Mutational analysis of an antibody Fv designed against Chromatiaceae ferredoxin

Target, ferredoxin from Chromatiaceae: MPKANITFDDIGKTVSVPAGTRVIEVSEQIGAGIMYGCREGDCGTCMMHVLEGRNNLTEPSVLEEKVLRENMANGQDRLACQAQILGDCRIKPA

Starting Fv, numbered sequentially along each chain: VH: EVQLLESGGGLVQPGGSLRLSCAASGFTVSYNDMSWVRQAPGKGLELVSDIESDGNTYATYYSDSVKDRFTISRDDSKNTLYLQMNSLRAEDTAVYYCTVRKWTTFDYWGQGTLVTVSS VL: DIQLTQSPSSLSASVGDRVTITCRASQSVIKNGINRLHWYQQKPGKAPKLLIYRASVLQSGVPSRFSGSGSGTDFTLTISSLQPEDFATYYCQHFLSYPVTFGGGTKVEIK

The predicted pose of the binder on its target:
């Protein structure tokens, strides 16, 4: 499996994970500070800023885009419970 | 509230230059993709240039009609987007809109600044 | 390049009429199961305003008389009961890839 490096900028930690891993899963495994409520992409609680490597995450679904818009997200923001890691990226909690 | 205020338009002769500015408030330019869209009098809409947000890079796009003559840039410390327009032609006459792009849509638009290129 | 053809280029209608505007793309605008086709309203002297995104989702604050439908290459904007404030020009727009293009517009005028 290809591996990718994700950096959690707020805590300064970089981990290597298999491509396809969801950001929220990595956050839980390393005890990072991304909050979540529903894990289904319904609520916006897991919103994060993608500081680098936005194109190295899966594209947002229609549901994710709607939730992001409802939560006044910036163009680079994603839901950590929906975004899957395809390549190197750097993020922080919103 | 999101506000975009374009300035720098005016009358210029063919071959001249202008620099358009777009001052933004109510959001952070560096966190969003930004674009210039123009509309010639009585005509439709054309994407002129786009600058993507990605931390250390600002990938840019230019339409073929303006490539090598126009340059998009941003000054994050002033929360401002720019369009440098060189070698202007009569067909560049249009209202130029500053826009915020959310993924594939143009969500917020300024009121535009008119650029007129004529002798 | 993907070209968007709108029909009609203009129409005249009365308040209360049902109005249908079409947008045909020269190739499919679907990526990852998502239609990358959007609709804008532009009133004279004003900037365009996002109306519908992803072919069918109403932007916040847009009246429910507006609806969008279609998929792939053929898309429709419908106004179920035209109101005085709906007299405007409507544009479709895709962003499957660069270049981003807009349709030629459909002007809706008072009959």
């Amino acid at each position: 499996m290809p591996k990718a490096n994700i950096t959690f900028d707020d805590i300064g930690k970089t981990v290597s994970v298999p491509a396809g891993t969801r950001v929220i899963e990595v956050s839980e495994q390393i005890g990072a500070g991304i909050m979540y409520g529903c894990r289904e992409g319904d609520c916006g609680t897991c919103m994060m800023h993608v500081l680098e490597g936005r194109n190295n995450l899966t594209e947002p679904s229609v549901l994710e885009e709607k939730v992001l818009r409802e939560n006044m997200a910036n163009g680079q923001d994603r839901l950590a419970c929906q975004a899957q890691i395809l390549g190197d990226c750097r993020i922080k909690p919103a | 509230e999101v506000q975009l205020l374009e300035s720098g338009g005016g009358l210029v002769q063919p071959g001249g230059s202008l620099r358009l500015s777009c001052a933004a408030s109510g959001f952070t330019v560096s966190y969003n993709d930004m674009s210039w869209v123009r509309q010639a009098p009585g005509k439709g809409l054309e994407l002129v240039s786009d600058i993507e947000s990605d931390g250390n890079t600002y990938a840019t796009y230019y339409s073929d009609s303006v490539k090598d003559r126009f340059t998009i840039s941003r000054d994050d410390s002033k929360n401002t987007l720019y369009l440098q327009m060189n070698s202007l032609r009569a067909e560049d006459t249009a209202v130029y809109y500053c826009t915020v792009r959310k993924w594939t849509t143009f969500d917020y638009w300024g009121q535009g600044t008119l650029v007129t290129v004529s002798s | 390049d993907i070209q968007l053809t709108q029909s009609p280029s203009s129409l005249s209608a009365s308040v209360g009429d049902r109005v249908t505007i079409t947008c045909r793309a020269s190739q499919s605008v679907i990526k990852n199961g998502i239609n990358r086709l959007h609709w804008y309203q532009q009133k004279p002297g004003k900037a365009p305003k996002l109306l519908i995104y992803r072919a069918s989702v109403l932007q916040s604050g847009v009246p429910s008389r507006f609806s969008g439908s279609g998929s792939g290459t053929d898309f429709t904007l419908t106004i179920s009961s035209l109101q005085p404030e709906d007299f405007a020009t409507y544009y479709c727009q895709h962003f499957l890839s660069y270049p981003v293009t807009f349709g030629g517009g459909t002007k809706v005028e008072i009959k």

All structures and binding effects described here were predicted by computation, and none was measured experimentally.

The first design, H:Tyr31Gly/H:Asn56Gly/H:Lys102Gly/H:Thr105Arg, had far lower predicted affinity than the starting Fv, which remained the reference (H: and L: mark the antibody chains; target residues have no prefix). The glycines removed side chains that had touched Asn74, Gln76, Glu52 and the Ala73 backbone, while arginine brought a like charge to a position hydrogen-bonded to Arg69. No reliable pose emerged to distinguish these effects.

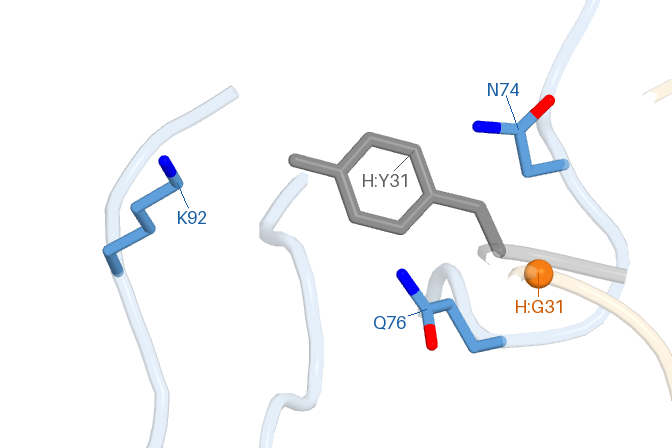
H:Tyr31Gly near Asn74 and Gln76, with the old side chain gray, the new residue orange and target residues blue. Each close-up shows one of several predicted models, with close polar atoms joined by dashes; the discussion ignores those that don't recur across predictions.

With H:Asp54Tyr/L:Tyr53Thr, the modelled interaction became much weaker. The CDR-H2 aspartate had rested against Glu52 and hydrogen-bonded to the Gly53 backbone, and the framework tyrosine had covered Glu65 and Arg69. Added bulk at the first site or lost coverage at the second may have been responsible, but the binding geometry was uncertain.

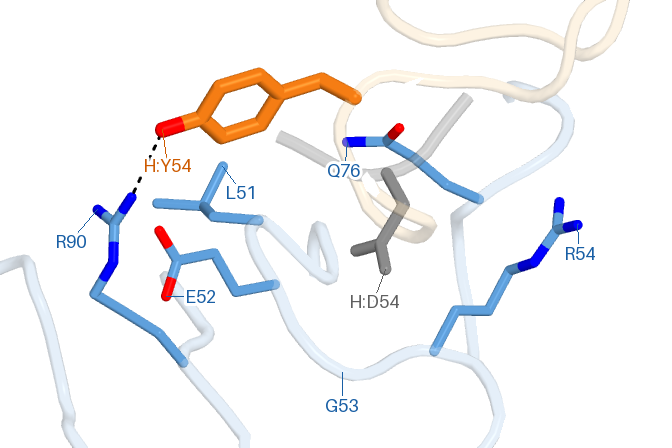
H:Asp54Tyr beside target Glu52, Gly53 and Arg54.

H:Thr28Pro/H:Tyr31Gly raised computed binding and became the reference. In CDR-H1, proline packed against Asn74, whereas threonine had made no steady contact. Glycine gave up the tyrosine's packing but kept the main-chain hydrogen bonds to Gly75 and Gln76, which need no side chain. The ring therefore appeared dispensable, at least alongside H:Pro28.

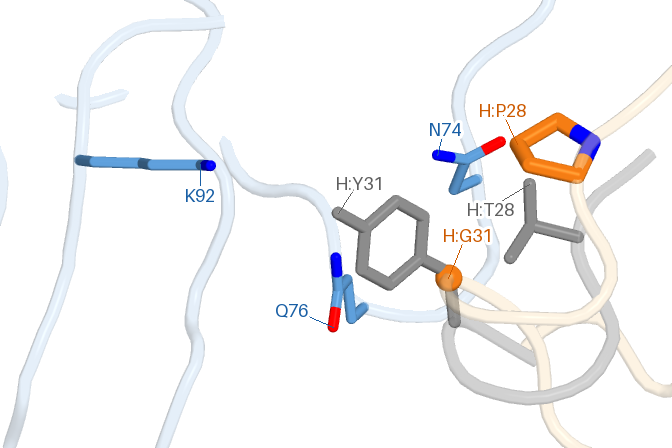
H:Tyr31Gly and H:Thr28Pro near target Asn74 and Gln76.

Predicted affinity was lower for H:Pro28Thr/H:Asp107Tyr. The restored threonine only grazed Asn74, and in CDR-H3 a salt bridge to Arg69 gave way to marginal contact from a neutral ring. New hydrogen bonds elsewhere apparently did not compensate.

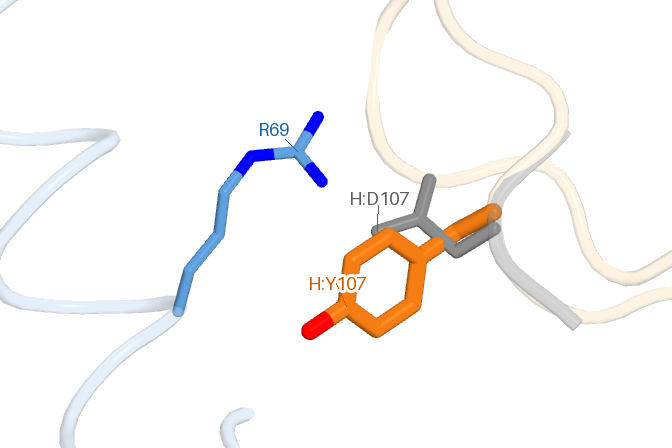
H:Asp107Tyr beside target Arg69.

On introducing H:Asn32Trp/H:Asp54Glu/H:Lys102Glu/L:Tyr53Arg, the modelled interface deteriorated sharply, and the Fv could not be placed with confidence. Tryptophan may have crowded the site where H:Asn32 met Asn74 and the Gly75 backbone. Glutamate could not donate the lysine's hydrogen bond to Ala73, and L:Arg53 risked repelling Arg69.

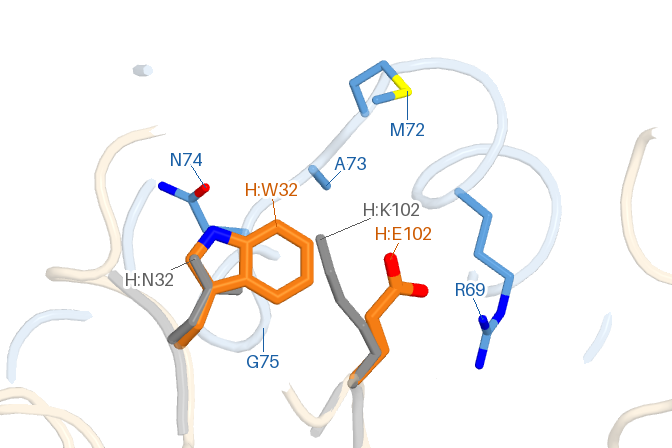
H:Lys102Glu and H:Asn32Trp laid onto the reference pose, near target Arg69, Ala73, Asn74 and Gly75.

H:Arg101Gln/L:Arg54Trp was expected to hurt binding. Glutamine removed a positive charge close to target Arg54, but the CDR-L2 tryptophan exchanged a salt bridge with Glu65 for packing against Glu65 and Lys66. L:Arg36 also switched its salt bridge from Glu59 to Glu65. Disturbing these charge pairs probably outweighed any relief of repulsion.

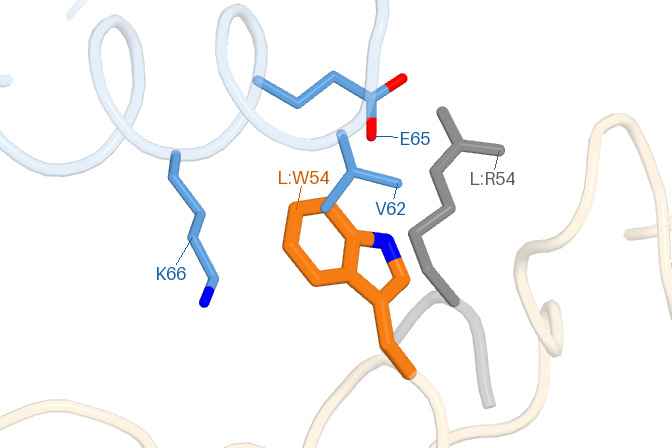
L:Arg54Trp with target Val62, Glu65 and Lys66.

The modelled interaction grew stronger with H:Lys102Phe/H:Trp103Leu/H:Thr105Ser/L:Ile34Lys, and all four mutations were carried forward. Where lysine had offered a hydrogen bond to Ala73, H:Phe102 spread across helix residues Leu68 and Arg69 and the following loop, from Ala73 to Gly75. H:Leu103 kept contact with Pro60 and Glu65, and H:Ser105 preserved the hydrogen bond to Arg69. In CDR-L1, L:Lys34 traded packing against Ser61 and Val62 for a salt bridge to Glu59 and a hydrogen bond to the Pro60 backbone. Both aromatic packing and charge pairing plausibly contributed.

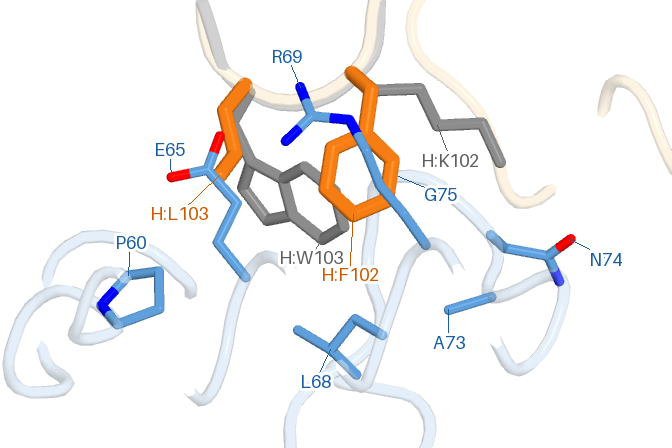
H:Lys102Phe and H:Trp103Leu among target Pro60, Glu65, Leu68, Arg69 and Gly75.

For H:Gly31Thr/H:Glu52Ser/H:Asp54Asn/L:Arg36His, computed binding went down steeply. H:Thr31 lacked the main-chain bonds to Gly75 and Gln76, H:Asn54 no longer held the target, and the shorter, largely neutral histidine lost the Glu59 salt bridge. The Fv shifted, bringing H:Val2 and H:Phe27 against Met72, which suggested that some of the lost contacts had set its orientation.

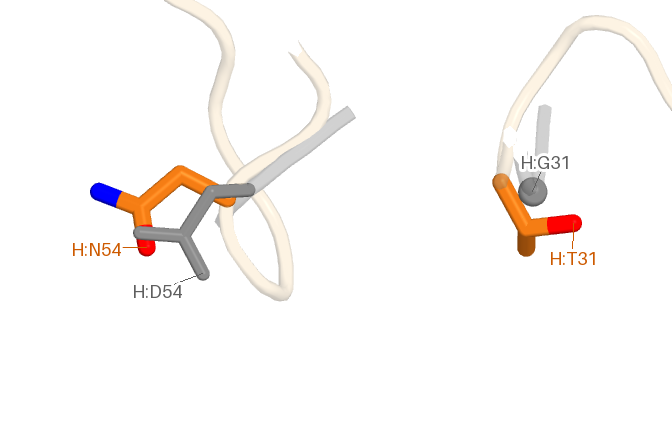
H:Asp54Asn and H:Gly31Thr, with the reference laid onto the new pose and no target residue close enough to draw.

H:Asp54Glu/H:Phe102Met/H:Leu103Ser/L:Asn32Ala gave much lower predicted affinity and no dependable model of the complex. Flexible methionine and small, polar serine were probably poor substitutes for the hydrophobic pair lying against the target helix. Alanine also could not reproduce the hydrogen bond from L:Asn32 to Glu59.

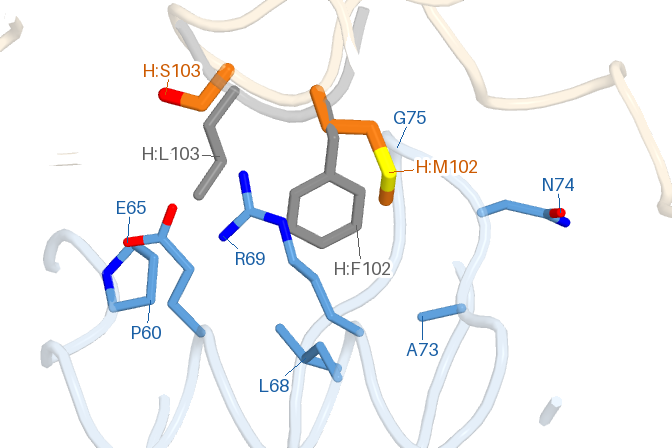
H:Phe102Met and H:Leu103Ser laid onto the reference pose, near target Pro60, Glu65, Leu68 and Arg69.

H:Asp33Ala/H:Asp54Asn/H:Phe102Gly/H:Leu103Trp greatly weakened the modelled interaction, leaving the pose unresolved. Alanine removed the CDR-H1 carboxylate paired with target Arg54, and glycine removed the ring covering Leu68 and Arg69. H:Trp103 had been accommodated in earlier references, making it a less likely cause.

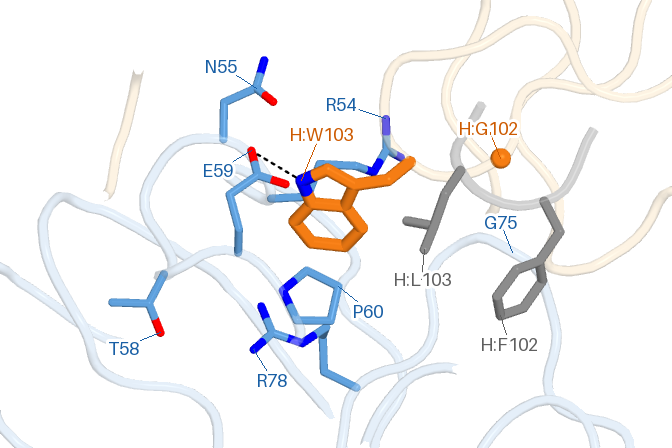
H:Leu103Trp and H:Phe102Gly with target Arg54, Pro60, Gly75 and Arg78.

The modelled interface improved with L:Leu37Phe/L:Val100Pro, which became the reference. Neither position, in CDR-L1 and CDR-L3 respectively, made steady target contact before or after mutation. Elsewhere, L:Lys34 gained a salt bridge to Glu65 and L:Arg54 regained packing against Val62. An indirect effect on loop shape was possible, although the contacts did not establish one.

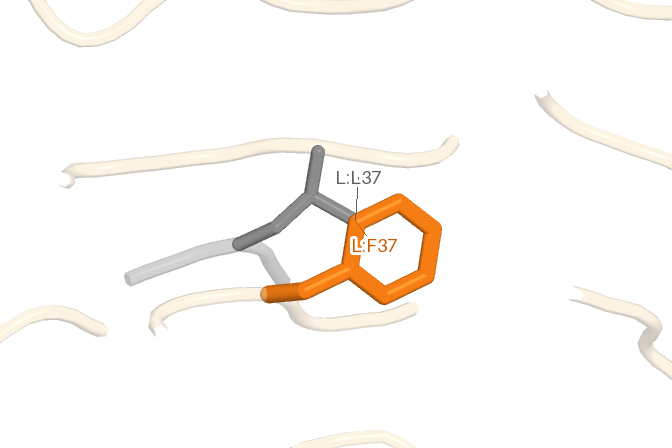
L:Leu37Phe, with no target residue close enough to draw.

H:Asp33Glu/H:Asp54Lys/H:Leu103Lys/L:Asn32Ser was expected to hurt binding severely. It lengthened the acid paired with target Arg54, reversed a charge beside Glu52, replaced the leucine against Glu65 and shortened a hydrogen-bond partner of Glu59. Placing lysines near glutamates was evidently not sufficient, and without a trustworthy pose the cause stayed open.

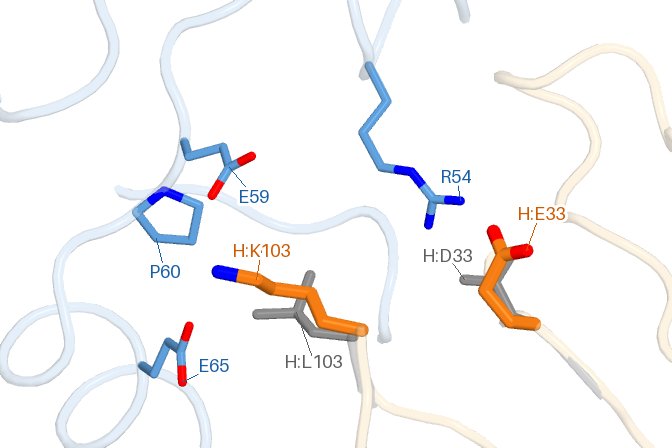
H:Leu103Lys and H:Asp33Glu laid onto the reference pose, near target Arg54, Glu59, Pro60 and Glu65.

Predicted affinity was higher for H:Pro28Asp/H:Val29Ile/H:Ser53Thr/H:Thr104Asp, and this design replaced the reference. In CDR-H2, serine had only brushed target Arg54, whereas H:Thr53 formed backbone hydrogen bonds to Arg54 and Gln76 and engaged Gln76 through its hydroxyl. H:Asp33 also gained a hydrogen bond to Gln76. This polar network may have outweighed reduced packing against Asn74 and the loss of the bond between H:Gly31 and Gly75. H:Ile29 and H:Asp104 made no lasting target contact, so their roles were unclear.

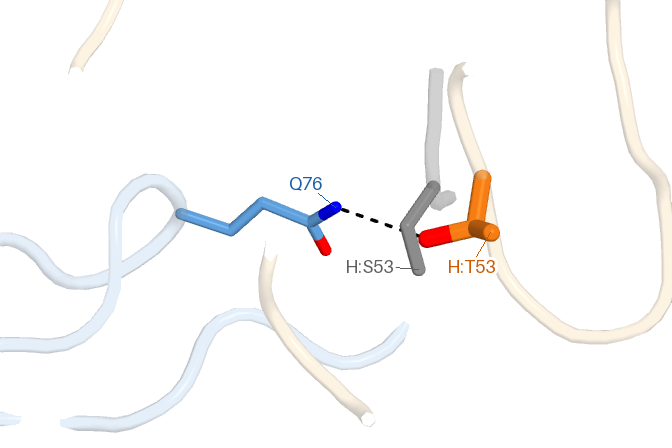
H:Ser53Thr beside target Gln76.

With H:Asp33Ala/H:Phe102Gly, computed binding fell drastically and no well-defined complex was obtained. The aspartate had engaged Arg54 and Gln76, and the phenylalanine had lain against Glu65, Leu68, Arg69 and Gly75. With no other mutations present, the result implied that at least one of these side chains was a major anchor.

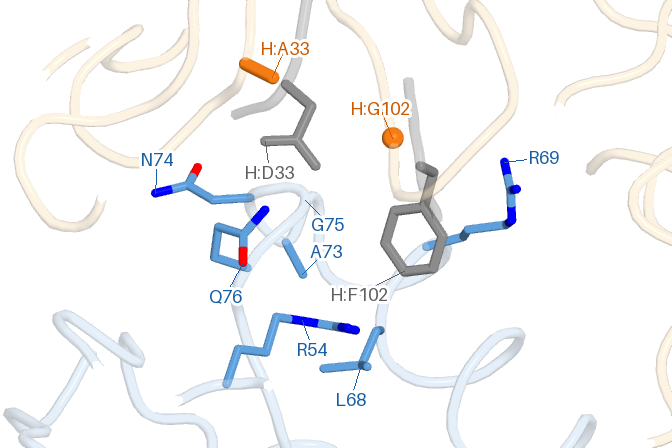
H:Phe102Gly and H:Asp33Ala with target Arg54, Leu68, Arg69 and Gln76.

The combination H:Gly55Asn/H:Phe102Val/L:Lys34Pro/L:Tyr53Thr made the modelled interaction far weaker and its geometry uncertain. Valine and threonine offered less surface to Arg69 than the rings they replaced, and proline could not pair with Glu59 or Glu65. Asparagine may also have disfavored the conformation that let H:Gly55 bond to the Leu51 backbone.

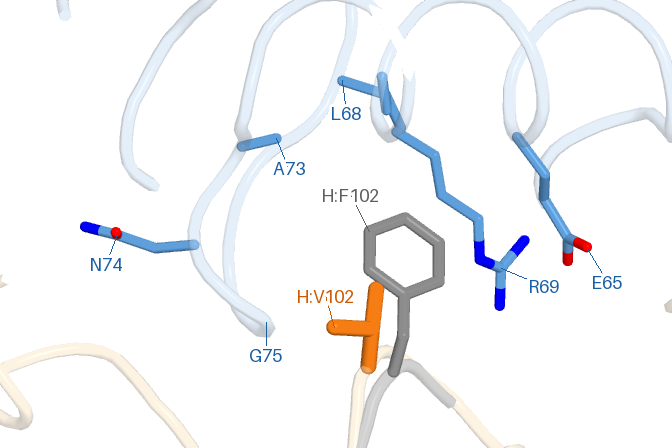
H:Phe102Val near target Glu65, Leu68, Arg69 and Gly75.

H:Thr53Asn/H:Phe102Tyr/H:Leu103Trp/L:Lys34Ile lowered predicted affinity. H:Tyr102 kept contact with Arg69 but lost Glu65 and Leu68, while H:Trp103 lay against Pro60 and Arg78 instead of Glu65. H:Asn53 retained only the backbone bond to Gln76, and isoleucine forfeited the lysine's salt bridges. A new salt bridge from H:Glu52 to target Arg54 apparently did not offset these losses.

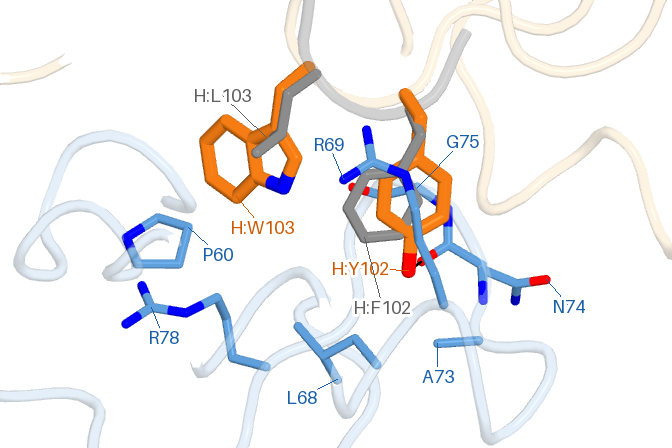
H:Phe102Tyr and H:Leu103Trp among target Pro60, Leu68, Arg69 and Arg78.

The best design overall carried H:Thr28Asp/H:Val29Ile/H:Tyr31Gly/H:Ser53Thr/H:Lys102Phe/H:Trp103Leu/H:Thr104Asp/H:Thr105Ser and L:Ile34Lys/L:Leu37Phe/L:Val100Pro. It had far higher predicted affinity than the starting Fv and a confidently modelled interface.

Its sequence was: VH: EVQLLESGGGLVQPGGSLRLSCAASGFDISGNDMSWVRQAPGKGLELVSDIETDGNTYATYYSDSVKDRFTISRDDSKNTLYLQMNSLRAEDTAVYYCTVRFLDSFDYWGQGTLVTVSS VL: DIQLTQSPSSLSASVGDRVTITCRASQSVIKNGKNRFHWYQQKPGKAPKLLIYRASVLQSGVPSRFSGSGSGTDFTLTISSLQPEDFATYYCQHFLSYPPTFGGGTKVEIK

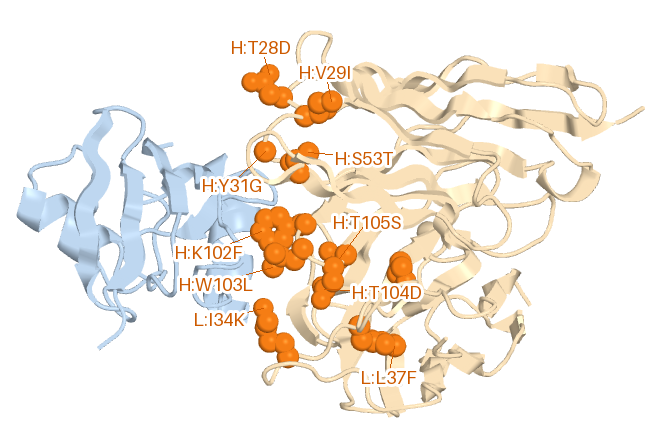
The final complex, with the target pale blue, the Fv pale orange and side chains that differ from the start as orange spheres.

Taken together, the predictions favored distinct chemistry for three parts of the target. The helix face bearing Leu68 and Arg69 suited phenylalanine at H:102 beside leucine at H:103, with Arg69 further held by the acid H:Asp107, the hydroxyl of H:Ser105 and the ring of L:Tyr53. The acidic Glu59 and Glu65 suited the positive side chains of L:Lys34, L:Arg36 and L:Arg54. The loops around target Arg54 and Gln76 suited compact polar residues, namely H:Asn32, H:Asp33, H:Thr53 and H:Asp54, together with main-chain hydrogen bonds from H:Gly31 and H:Gly55.

The predictions disfavored designs that shrank H:Phe102, removed salt-bridge partners of Arg54, Glu59, Glu65 or Arg69, or replaced H:Asp54 or L:Tyr53. Because every design combined mutations, these preferences were inferred from contacts and recurring patterns rather than from isolated substitutions.